The target was a WYL domain-containing protein from Planctomycetia, possibly just one domain of it. Its site was a mostly helical surface with exposed hydrophobic side chains, bordered by acidic residues and a C-terminal loop.

Target sequence: MTIEFWPRRRKPRAAPKPKPRRQRRPKLPIRAGQAHQKLSQAIICGDHELASWLDLVVKQDLVIGPPDAVKDLRERLDAVMEPLPA

Starting antibody Fv: VH: QVQLVQSGAEVKKPGASVKVSCKASGYTSTSGAMHWVRQAPGQGLEWMGTILPVFDTTNYAQKFQGRVSMTRDTSTSTVYMELSSLRYEDTAVYYCARQELGRRKKKKEPSYMAFAYWGQGTLVTVSS VL: QSVLTQPASVSGSPGQSITISCTGTSSDIGNSKYVSWYQQHPGKAPKLMIYEVSKRPSGVSSRFSGSKSGNTASLTISGLQAEDEADYYCFSPANNNNHVFGGGTKLTVL

Predicted structure:
């Protein structure tokens, strides 16, 4: 299985300038539940830069929480992210 | 290589619902981001929404909010799109398309790719 | 609703180069690094030709190239061949949480 990114929330947001939609890296260390939520939202909304940064945060063990929750997050992230074809 | 196989053509009456399936198979058939895109006869492509099955997360186009539901069955590597309150203008070919994400081995970062794999399409005809 | 604008049709002769434009706003094209292009022959599913503005998937001819300037993305096809006759769509995931396709361009090879 392979995955491509999808954008975050779009146009009807009546938000000011576009930069906020991919903004605000969360403070570290990040809780597992918050990481799960932000990572899945970044992926589905196409915020590639935030998703890449969160992927790195998870891979470098900068997530805190119950060990089972941290492990579950890693497993889900690994299932979503596959090696690209050559 | 990934293959996406969709359920067969359907004929529905206005007001009914339709549920189209998309089964992923092949070398890396695990779930990821799956999109639904439709194309009315003689018209262009229209994005309907996305499901990220591993996280059970959906994002629907505003036009379809309230009428579309995307679900998954991870045990069969299948996603579903259900469109309710069908109208004549919903007559279209409905495609599932897989968004690939990957980590470049050297940098271990996700790469963003568009729709590399498409199902064969499912014609839904809404007719009285 | 946000719409990516493409010309309805373009044409060229075999061996020539043509460019198909895709124009949006800063939020859907200008600031996006993830514009992609799709080729669709009649009766078939679309095929990915360009991703991340200018990258080609394995198996796509180097005759296809992509670029972006300001709020306009461009698909250029060099050395036109008869089999390039198809519909072409641009796509951008950066349109305010709403994915959009361009309206499509019919390429005719004369």
């Amino acid at each position: 299985m392979t995955i491509e990114f999808w954008p975050r929330r779009r146009k009807p947001r009546a938000a000011p300038k576009p930069k906020p939609r991919r903004q605000r890296r969360p403070k570290l260390p990040i809780r597992a539940g918050q990481a799960h939520q932000k990572l899945s939202q970044a992926i589905i909304c196409g915020d590639h830069e935030l998703a890449s940064w969160l992927d790195l945060v998870v891979k470098q063990d900068l997530v805190i929480g119950p060990p089972d929750a941290v492990k579950d997050l890693r497993e889900r992230l690994d299932a979503v992210m596959e090696p690209l074809p050559a | 290589q990934v293959q996406l196989v969709q359920s067969g053509a359907e004929v529905k009456k206005p007001g009914a619902s339709v549920k189209v399936s998309c089964k992923a198979s092949g070398y890396t058939s695990t779930s990821g981001a799956m999109h639904w895109v439709r194309q009315a006869p003689g018209q262009g492509l229209e994005w309907m929404g996305t499901i990220l099955p591993v996280f059970d997360t959906t994002n629907y186009a505003q036009k379809f909010q309230g009428r579309v539901s995307m679900t998954r069955d991870t045990s069969t590597s299948t996603v579903y799109m259900e469109l309710s309150s069908l109208r004549y203008e919903d007559t279209a070919v409905y495609y599932c398309a897989r968004q690939e994400l990957g980590r470049r081995k050297k940098k271990k970062e996700p790469s963003y790719m568009a729709f590399a794999y498409w199902g064969q399409g499912t014609l839904v005809t809404v007719s009285s | 609703q946000s719409v990516l604008t493409q010309p309805a049709s373009v044409s060229g002769s075999p061996g020539q180069s043509i460019t198909i434009s895709c124009t949006g706003t800063s939020s859907d094209i200008g600031n996006s690094k993830y514009v992609s292009w799709y080729q669709q022959h009649p009766g078939k599913a679309p095929k990915l030709m360009i991703y991340e503005v200018s990258k080609r998937p394995s198996g796509v001819s180097s005759r296809f190239s992509g670029s972006k300037s300001g709020n306009t993305a461009s698909l250029t096809i060099s050395g036109l061949q008869a089999e390039d006759e198809a519909d072409y769509y641009c796509f951008s995931p950066a349109n305010n949480n709403n994915h959009v396709f361009g309206g499509g361009t019919k390429l005719t090879v004369l």

All structures were computed, and every statement about binding came from a prediction of the interface, never a measurement. Antibody residues are marked HC (heavy chain) or LC (light chain) and numbered sequentially along each chain; unmarked residues belong to the target. The parent is the best design at each stage.

At the outset, CDR-H2 lay against Ser40, Ile43, Ile44, Arg76 and Val80, while CDR-H3 formed salt bridges with Asp55, Asp78 and Glu82. The light chain contributed around His48 and Glu49.

## Design 1: HC 31 and 100

Mutating HC serine 31 to lysine and HC glutamate 100 to lysine raised predicted affinity sharply. In CDR-H1, HC Ser31 had only grazed Ala79; the lysine hydrogen-bonded to the backbone of Asp78, Ala79 and Met81 and packed along Ala79 to Glu82. HC Lys100, in CDR-H3, reached Glu82, where the glutamate had made no steady contact.

Added positive charge plausibly suited this acidic helix end, although the pose shifted and neither mutation was tested alone. This design became the parent.

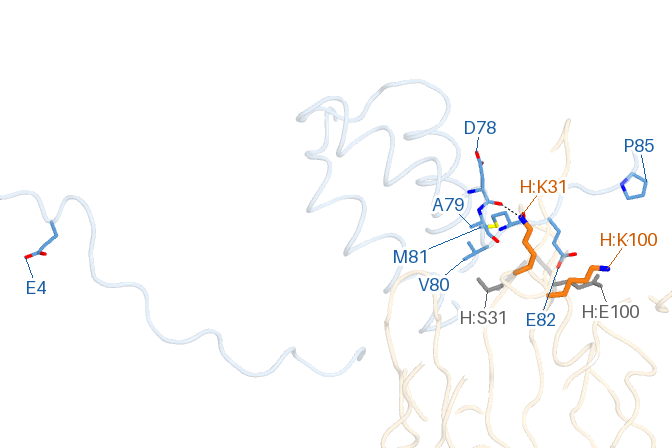
HC serine 31 to lysine and HC glutamate 100 to lysine near Asp78 to Glu82, with old side chains gray, new ones orange and target residues blue. Throughout, dashed lines are the polar contacts of just the one model drawn; only those that persist from model to model count as bonds in the text.

## Design 2: HC 30 and 103

With HC threonine 30 changed to aspartate and HC arginine 103 to lysine, predicted affinity fell steeply. No reliable pose emerged. HC Thr30 had brushed Ala79 and Val80, while HC Arg103 had bridged Asp55 and Asp78. Lysine may have been unable to span both carboxylates as a guanidinium could, or the new aspartate may have been repelled by the acidic surface.

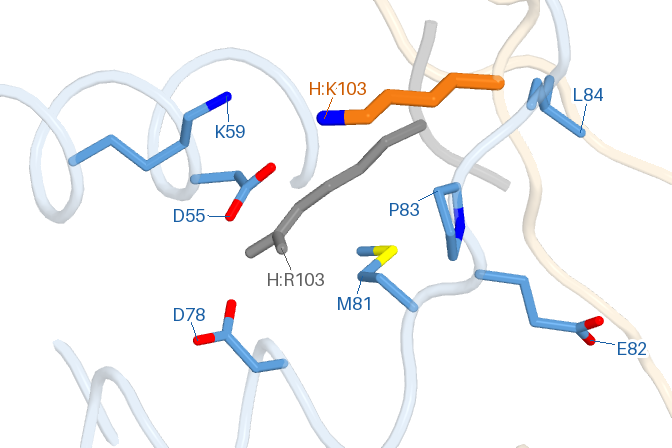
HC arginine 103 to lysine, overlaid on the parent's pose, with Asp55, Lys59 and Asp78.

## Design 3: HC 52 and 102

HC leucine 52 to tyrosine, together with HC glycine 102 to tyrosine, caused a large fall in predicted affinity. The leucine had rested on Ser40 and Ile43, and the glycine had skimmed Met81, Glu82 and Leu84. Either ring might have been too bulky, but the complex could not be modelled with confidence.

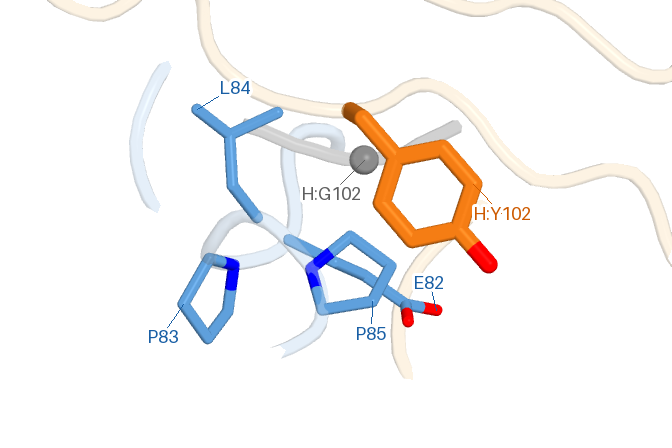
HC glycine 102 to tyrosine beside Glu82 to Pro85.

## Design 4: HC 50 and 99

Changing HC threonine 50 to valine and HC glutamine 99 to lysine sent predicted affinity far down, leaving no dependable pose. The threonine had packed against Ile44, and the glutamine had scarcely reached His48. These modest contacts did not explain so large a loss.

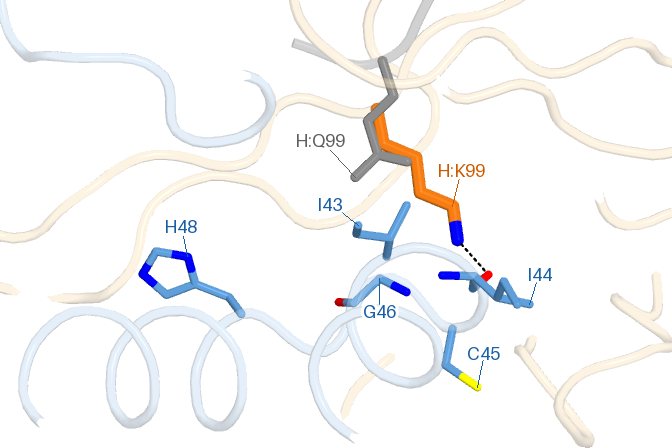
HC glutamine 99 to lysine near Ile43 to Gly46 and His48.

## Design 5: HC 28 and 31

When HC threonine 28 became arginine and HC lysine 31 became histidine, predicted affinity fell. HC Arg28 only brushed Asp78 and Glu82, adding little to the threonine's light contact. HC His31 lost the lysine's hydrogen bonds and merely grazed Val80, and the backbone bond from HC Gly32 to Val80 disappeared. The shorter, largely neutral histidine probably served this helix end less well.

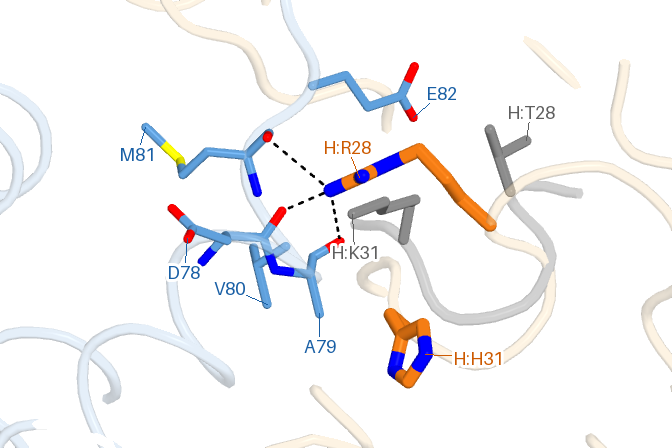
HC lysine 31 to histidine and HC threonine 28 to arginine near Asp78 to Glu82, with the parent overlaid on the new pose.

## Design 6: HC 55

The single mutation of HC phenylalanine 55 to tyrosine lowered predicted affinity greatly. The phenylalanine had sat among His36, Ser40, Leu73, Arg76, Leu77 and Val80. Tyrosine lost both leucines from that set, suggesting that its hydroxyl kept the ring from settling into a hydrophobic pocket between the helices.

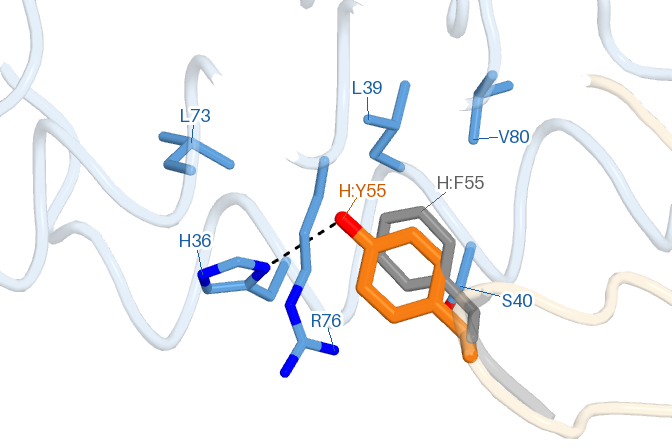
HC phenylalanine 55 to tyrosine among His36, Ser40, Leu73, Arg76 and Val80, with the parent overlaid on the new pose.

## Design 7: HC 32 and 108

HC glycine 32 to aspartate and HC lysine 108 to arginine together brought a steep fall in predicted affinity. The glycine had made a backbone hydrogen bond to Val80, and the lysine had lain against Leu56. Crowding a carboxylate against the helix end seemed the likelier problem, though no trustworthy pose was available to check.

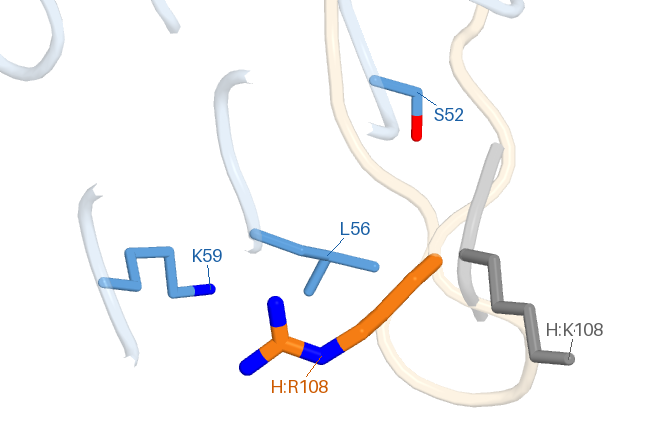
HC lysine 108 to arginine, overlaid on the parent's pose, with Ser52, Leu56 and Lys59.

## Design 8: HC 110

Mutating HC proline 110 to leucine made predicted affinity rise. In the parent, this CDR-H3 proline had packed only on His48. Leucine instead covered Ala51, Ser52, Asp55 and Met81, and its backbone hydrogen-bonded to Ser52. Longer hydrophobic reach, and perhaps the backbone amide that proline lacks, appeared to suit this helix face. The mutation was carried forward.

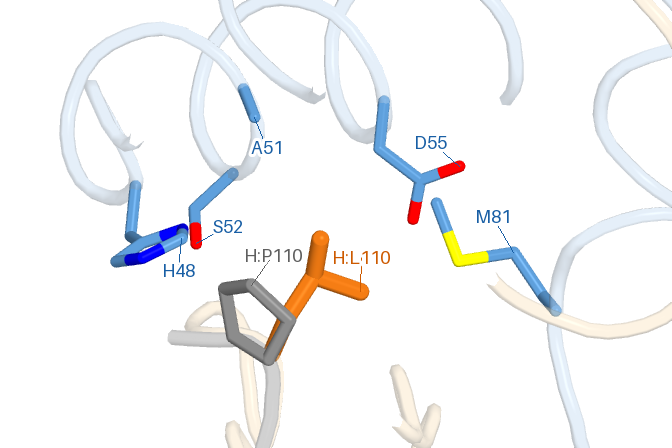
HC proline 110 to leucine with His48, Ala51, Ser52, Asp55 and Met81.

## Design 9: HC 50 and 54

After HC threonine 50 was changed to methionine and HC valine 54 to aspartate, predicted affinity dropped heavily and the pose became uncertain. The threonine had lightly touched Ile44. The valine had packed on Arg76, Ala79 and Val80, where burying a charge would probably be costly, though the methionine could also have contributed.

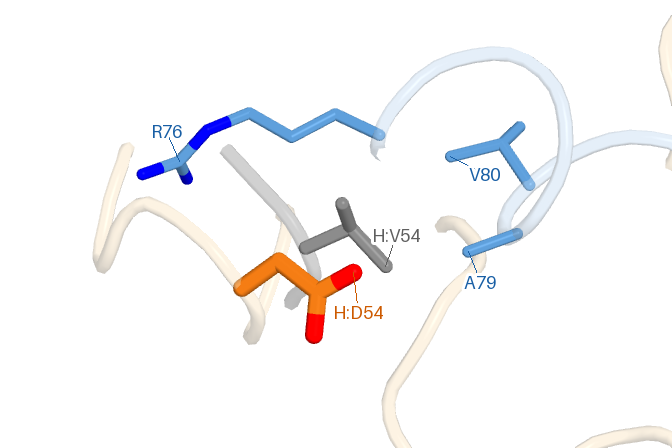
HC valine 54 to aspartate, overlaid on the parent's pose, with Arg76, Ala79 and Val80.

## Design 10: LC 93

LC proline 93 to serine left predicted affinity about level. Both residues only skimmed Gly46 and His48 from CDR-L3. New hydrogen bonds from LC Asn95 and LC Asn97 to the target backbone may have offset the lost salt bridge between LC Lys33 and Glu49. The parent was retained.

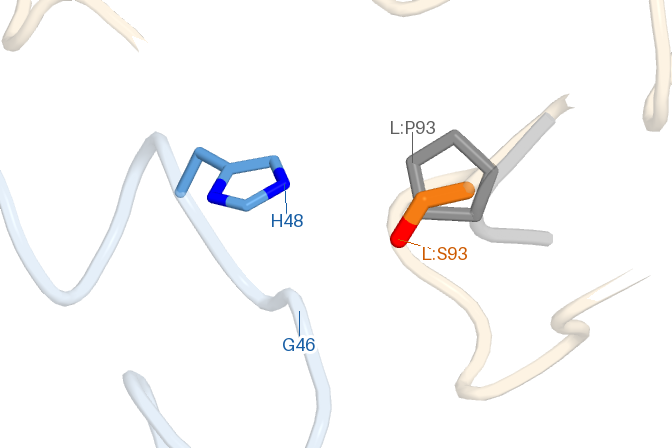
LC proline 93 to serine beside Gly46 and His48, with the parent overlaid on the new pose.

## Design 11: HC 55 and 112

Pairing HC phenylalanine 55 to lysine with HC tyrosine 112 to isoleucine produced a large fall in predicted affinity, with no credible pose. The phenylalanine had occupied the pocket by Leu73 and Val80, and the tyrosine had packed on His48. A pocket that disfavored a hydroxyl seemed unlikely to accept a charge, although the two mutations could not be separated.

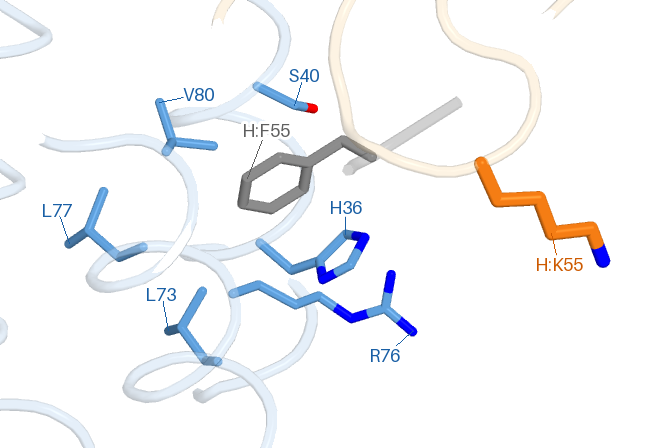
HC phenylalanine 55 to lysine, overlaid on the parent's pose, with His36, Leu73, Arg76, Leu77 and Val80.

## Design 12: HC 101 and 103

With HC leucine 101 mutated to phenylalanine and HC arginine 103 to glycine, predicted affinity fell a long way. The phenylalanine kept the leucine's contacts with Ile43 and Met81 and added His48 and Ala51. Glycine, however, gave up the salt bridges to Asp55 and Asp78, keeping only a backbone bond to Glu82. CDR-H1 also lost hydrogen bonds. The extra packing apparently could not make up for these losses.

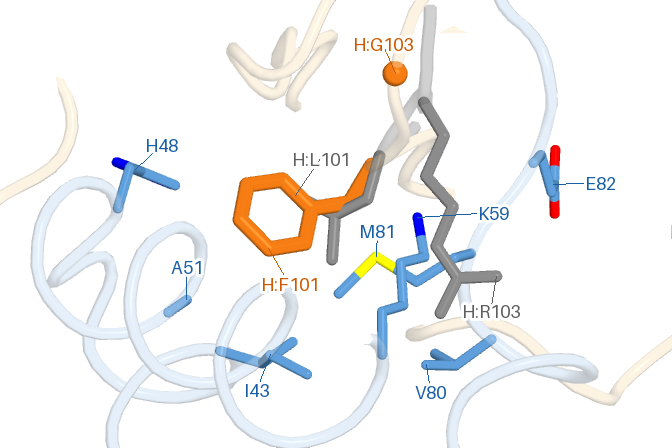
HC leucine 101 to phenylalanine and HC arginine 103 to glycine with Ile43, His48, Ala51, Met81 and Glu82.

## Design 13: HC 111 and 114

HC serine 111 to leucine and HC alanine 114 to glutamate gave a rise in predicted affinity. The leucine packed on Leu84, which serine had only grazed, and the glutamate hydrogen-bonded to His48, where alanine had made no stable contact. Both pairings were chemically well matched, but neither could be credited alone.

The pose also shifted: HC Phe55 regained Leu77 and HC Tyr117 bonded to Glu82, while CDR-H1 lost hydrogen bonds to Ala79, Val80 and Met81. This design became the parent.

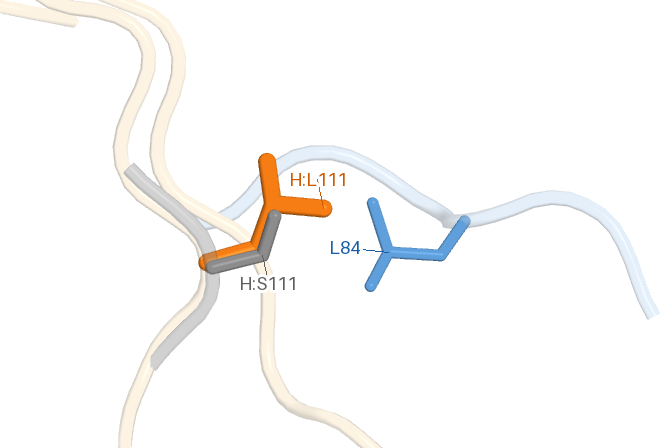
HC serine 111 to leucine beside Leu84.

## Design 14: HC 108 and 112

Changing HC lysine 108 to glycine and HC tyrosine 112 to phenylalanine barely moved predicted affinity. Glycine loosened the contact with Leu56, while phenylalanine held His48 and added Ala51. Either the effects cancelled, or neither the lysine side chain nor the hydroxyl mattered much. The parent stood.

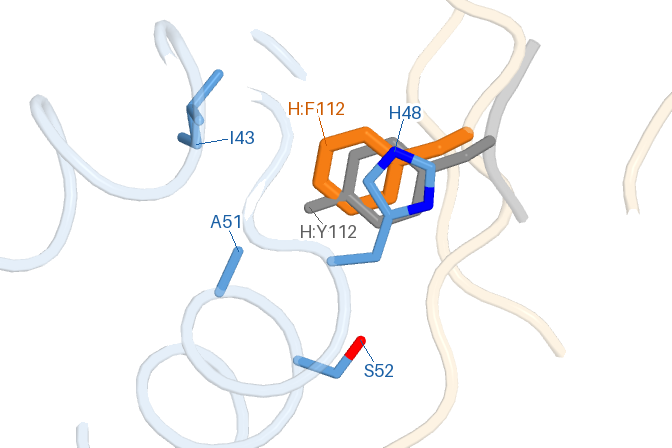
HC tyrosine 112 to phenylalanine near Ile43, His48, Ala51 and Ser52.

## Design 15: HC 109 and 113

HC glutamate 109 to glycine, combined with HC methionine 113 to glutamate, left predicted affinity essentially unchanged. HC 109 only brushed Ser52 before and after, and HC 113 never engaged the target steadily. Some CDR-H1 hydrogen bonds returned as the one from HC Tyr117 was lost. Neither mutation was kept.

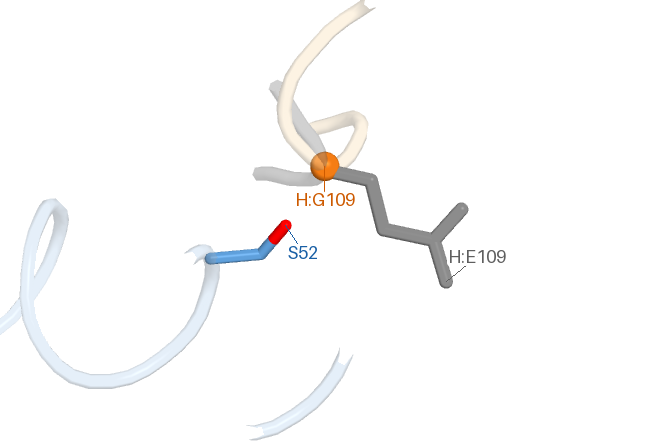
HC glutamate 109 to glycine beside Ser52.

## Design 16: HC 109

On its own, HC glutamate 109 to glycine also held predicted affinity steady. The glancing contact with Ser52 persisted, while HC Leu110 gained Ala51 and HC Lys108 lost Leu56. The glutamate appeared dispensable, and the parent remained.

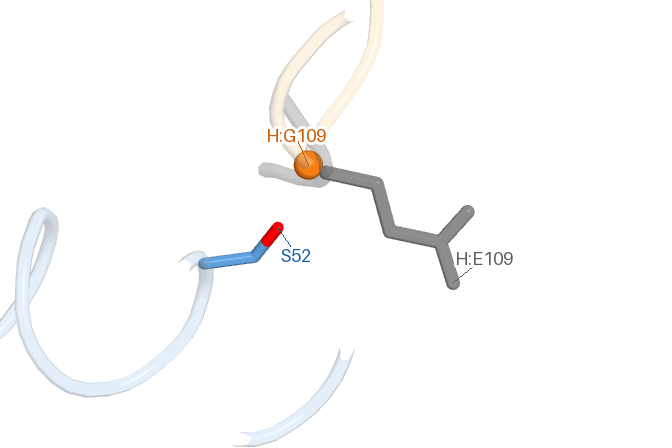
The single mutation HC glutamate 109 to glycine near Ser52.

## What the predictions favored

Design 13 was the best overall, with a confidently modelled interface and predicted affinity far above the start. It carried HC Lys31, Lys100, Leu110, Leu111 and Glu114.

Its sequence: VH: QVQLVQSGAEVKKPGASVKVSCKASGYTSTKGAMHWVRQAPGQGLEWMGTILPVFDTTNYAQKFQGRVSMTRDTSTSTVYMELSSLRYEDTAVYYCARQKLGRRKKKKELLYMEFAYWGQGTLVTVSS VL: QSVLTQPASVSGSPGQSITISCTGTSSDIGNSKYVSWYQQHPGKAPKLMIYEVSKRPSGVSSRFSGSKSGNTASLTISGLQAEDEADYYCFSPANNNNHVFGGGTKLTVL

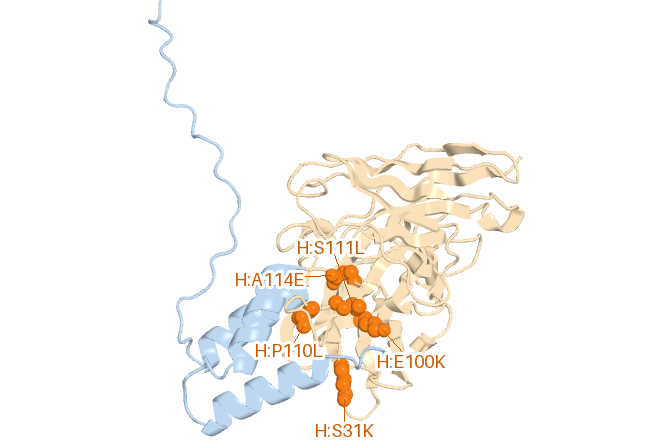
The final complex, with the target pale blue, the antibody pale orange and side chains that differ from the start as orange spheres.

The predictions favored a hydrophobic core built from HC Phe55 in the pocket by Leu73 and Leu77, HC Val54 against Ala79 and Val80, and HC Leu52 and Leu101 on Ile43. Leucine at HC 110 suited the surface around Ser52 and Met81, the only gain traced to a single mutation. Paired mutations supported leucine at HC 111 for Leu84 and a hydrogen-bonding partner at HC 114 for His48.

The acidic border appeared to want long basic side chains: arginine at HC 103 for Asp55 and Asp78, and lysines at HC 31 and 100 near the helix end and Glu82. LC 93 and HC 108, 109 and 113 looked tolerant.

The clearest thing to avoid was a polar group at HC 55. Less certainly, because the mutations came in pairs, the predictions disfavored replacing HC Arg103 or Thr50, putting aspartate at HC 30, 32 or 54, and adding bulky rings at HC 52 or 102.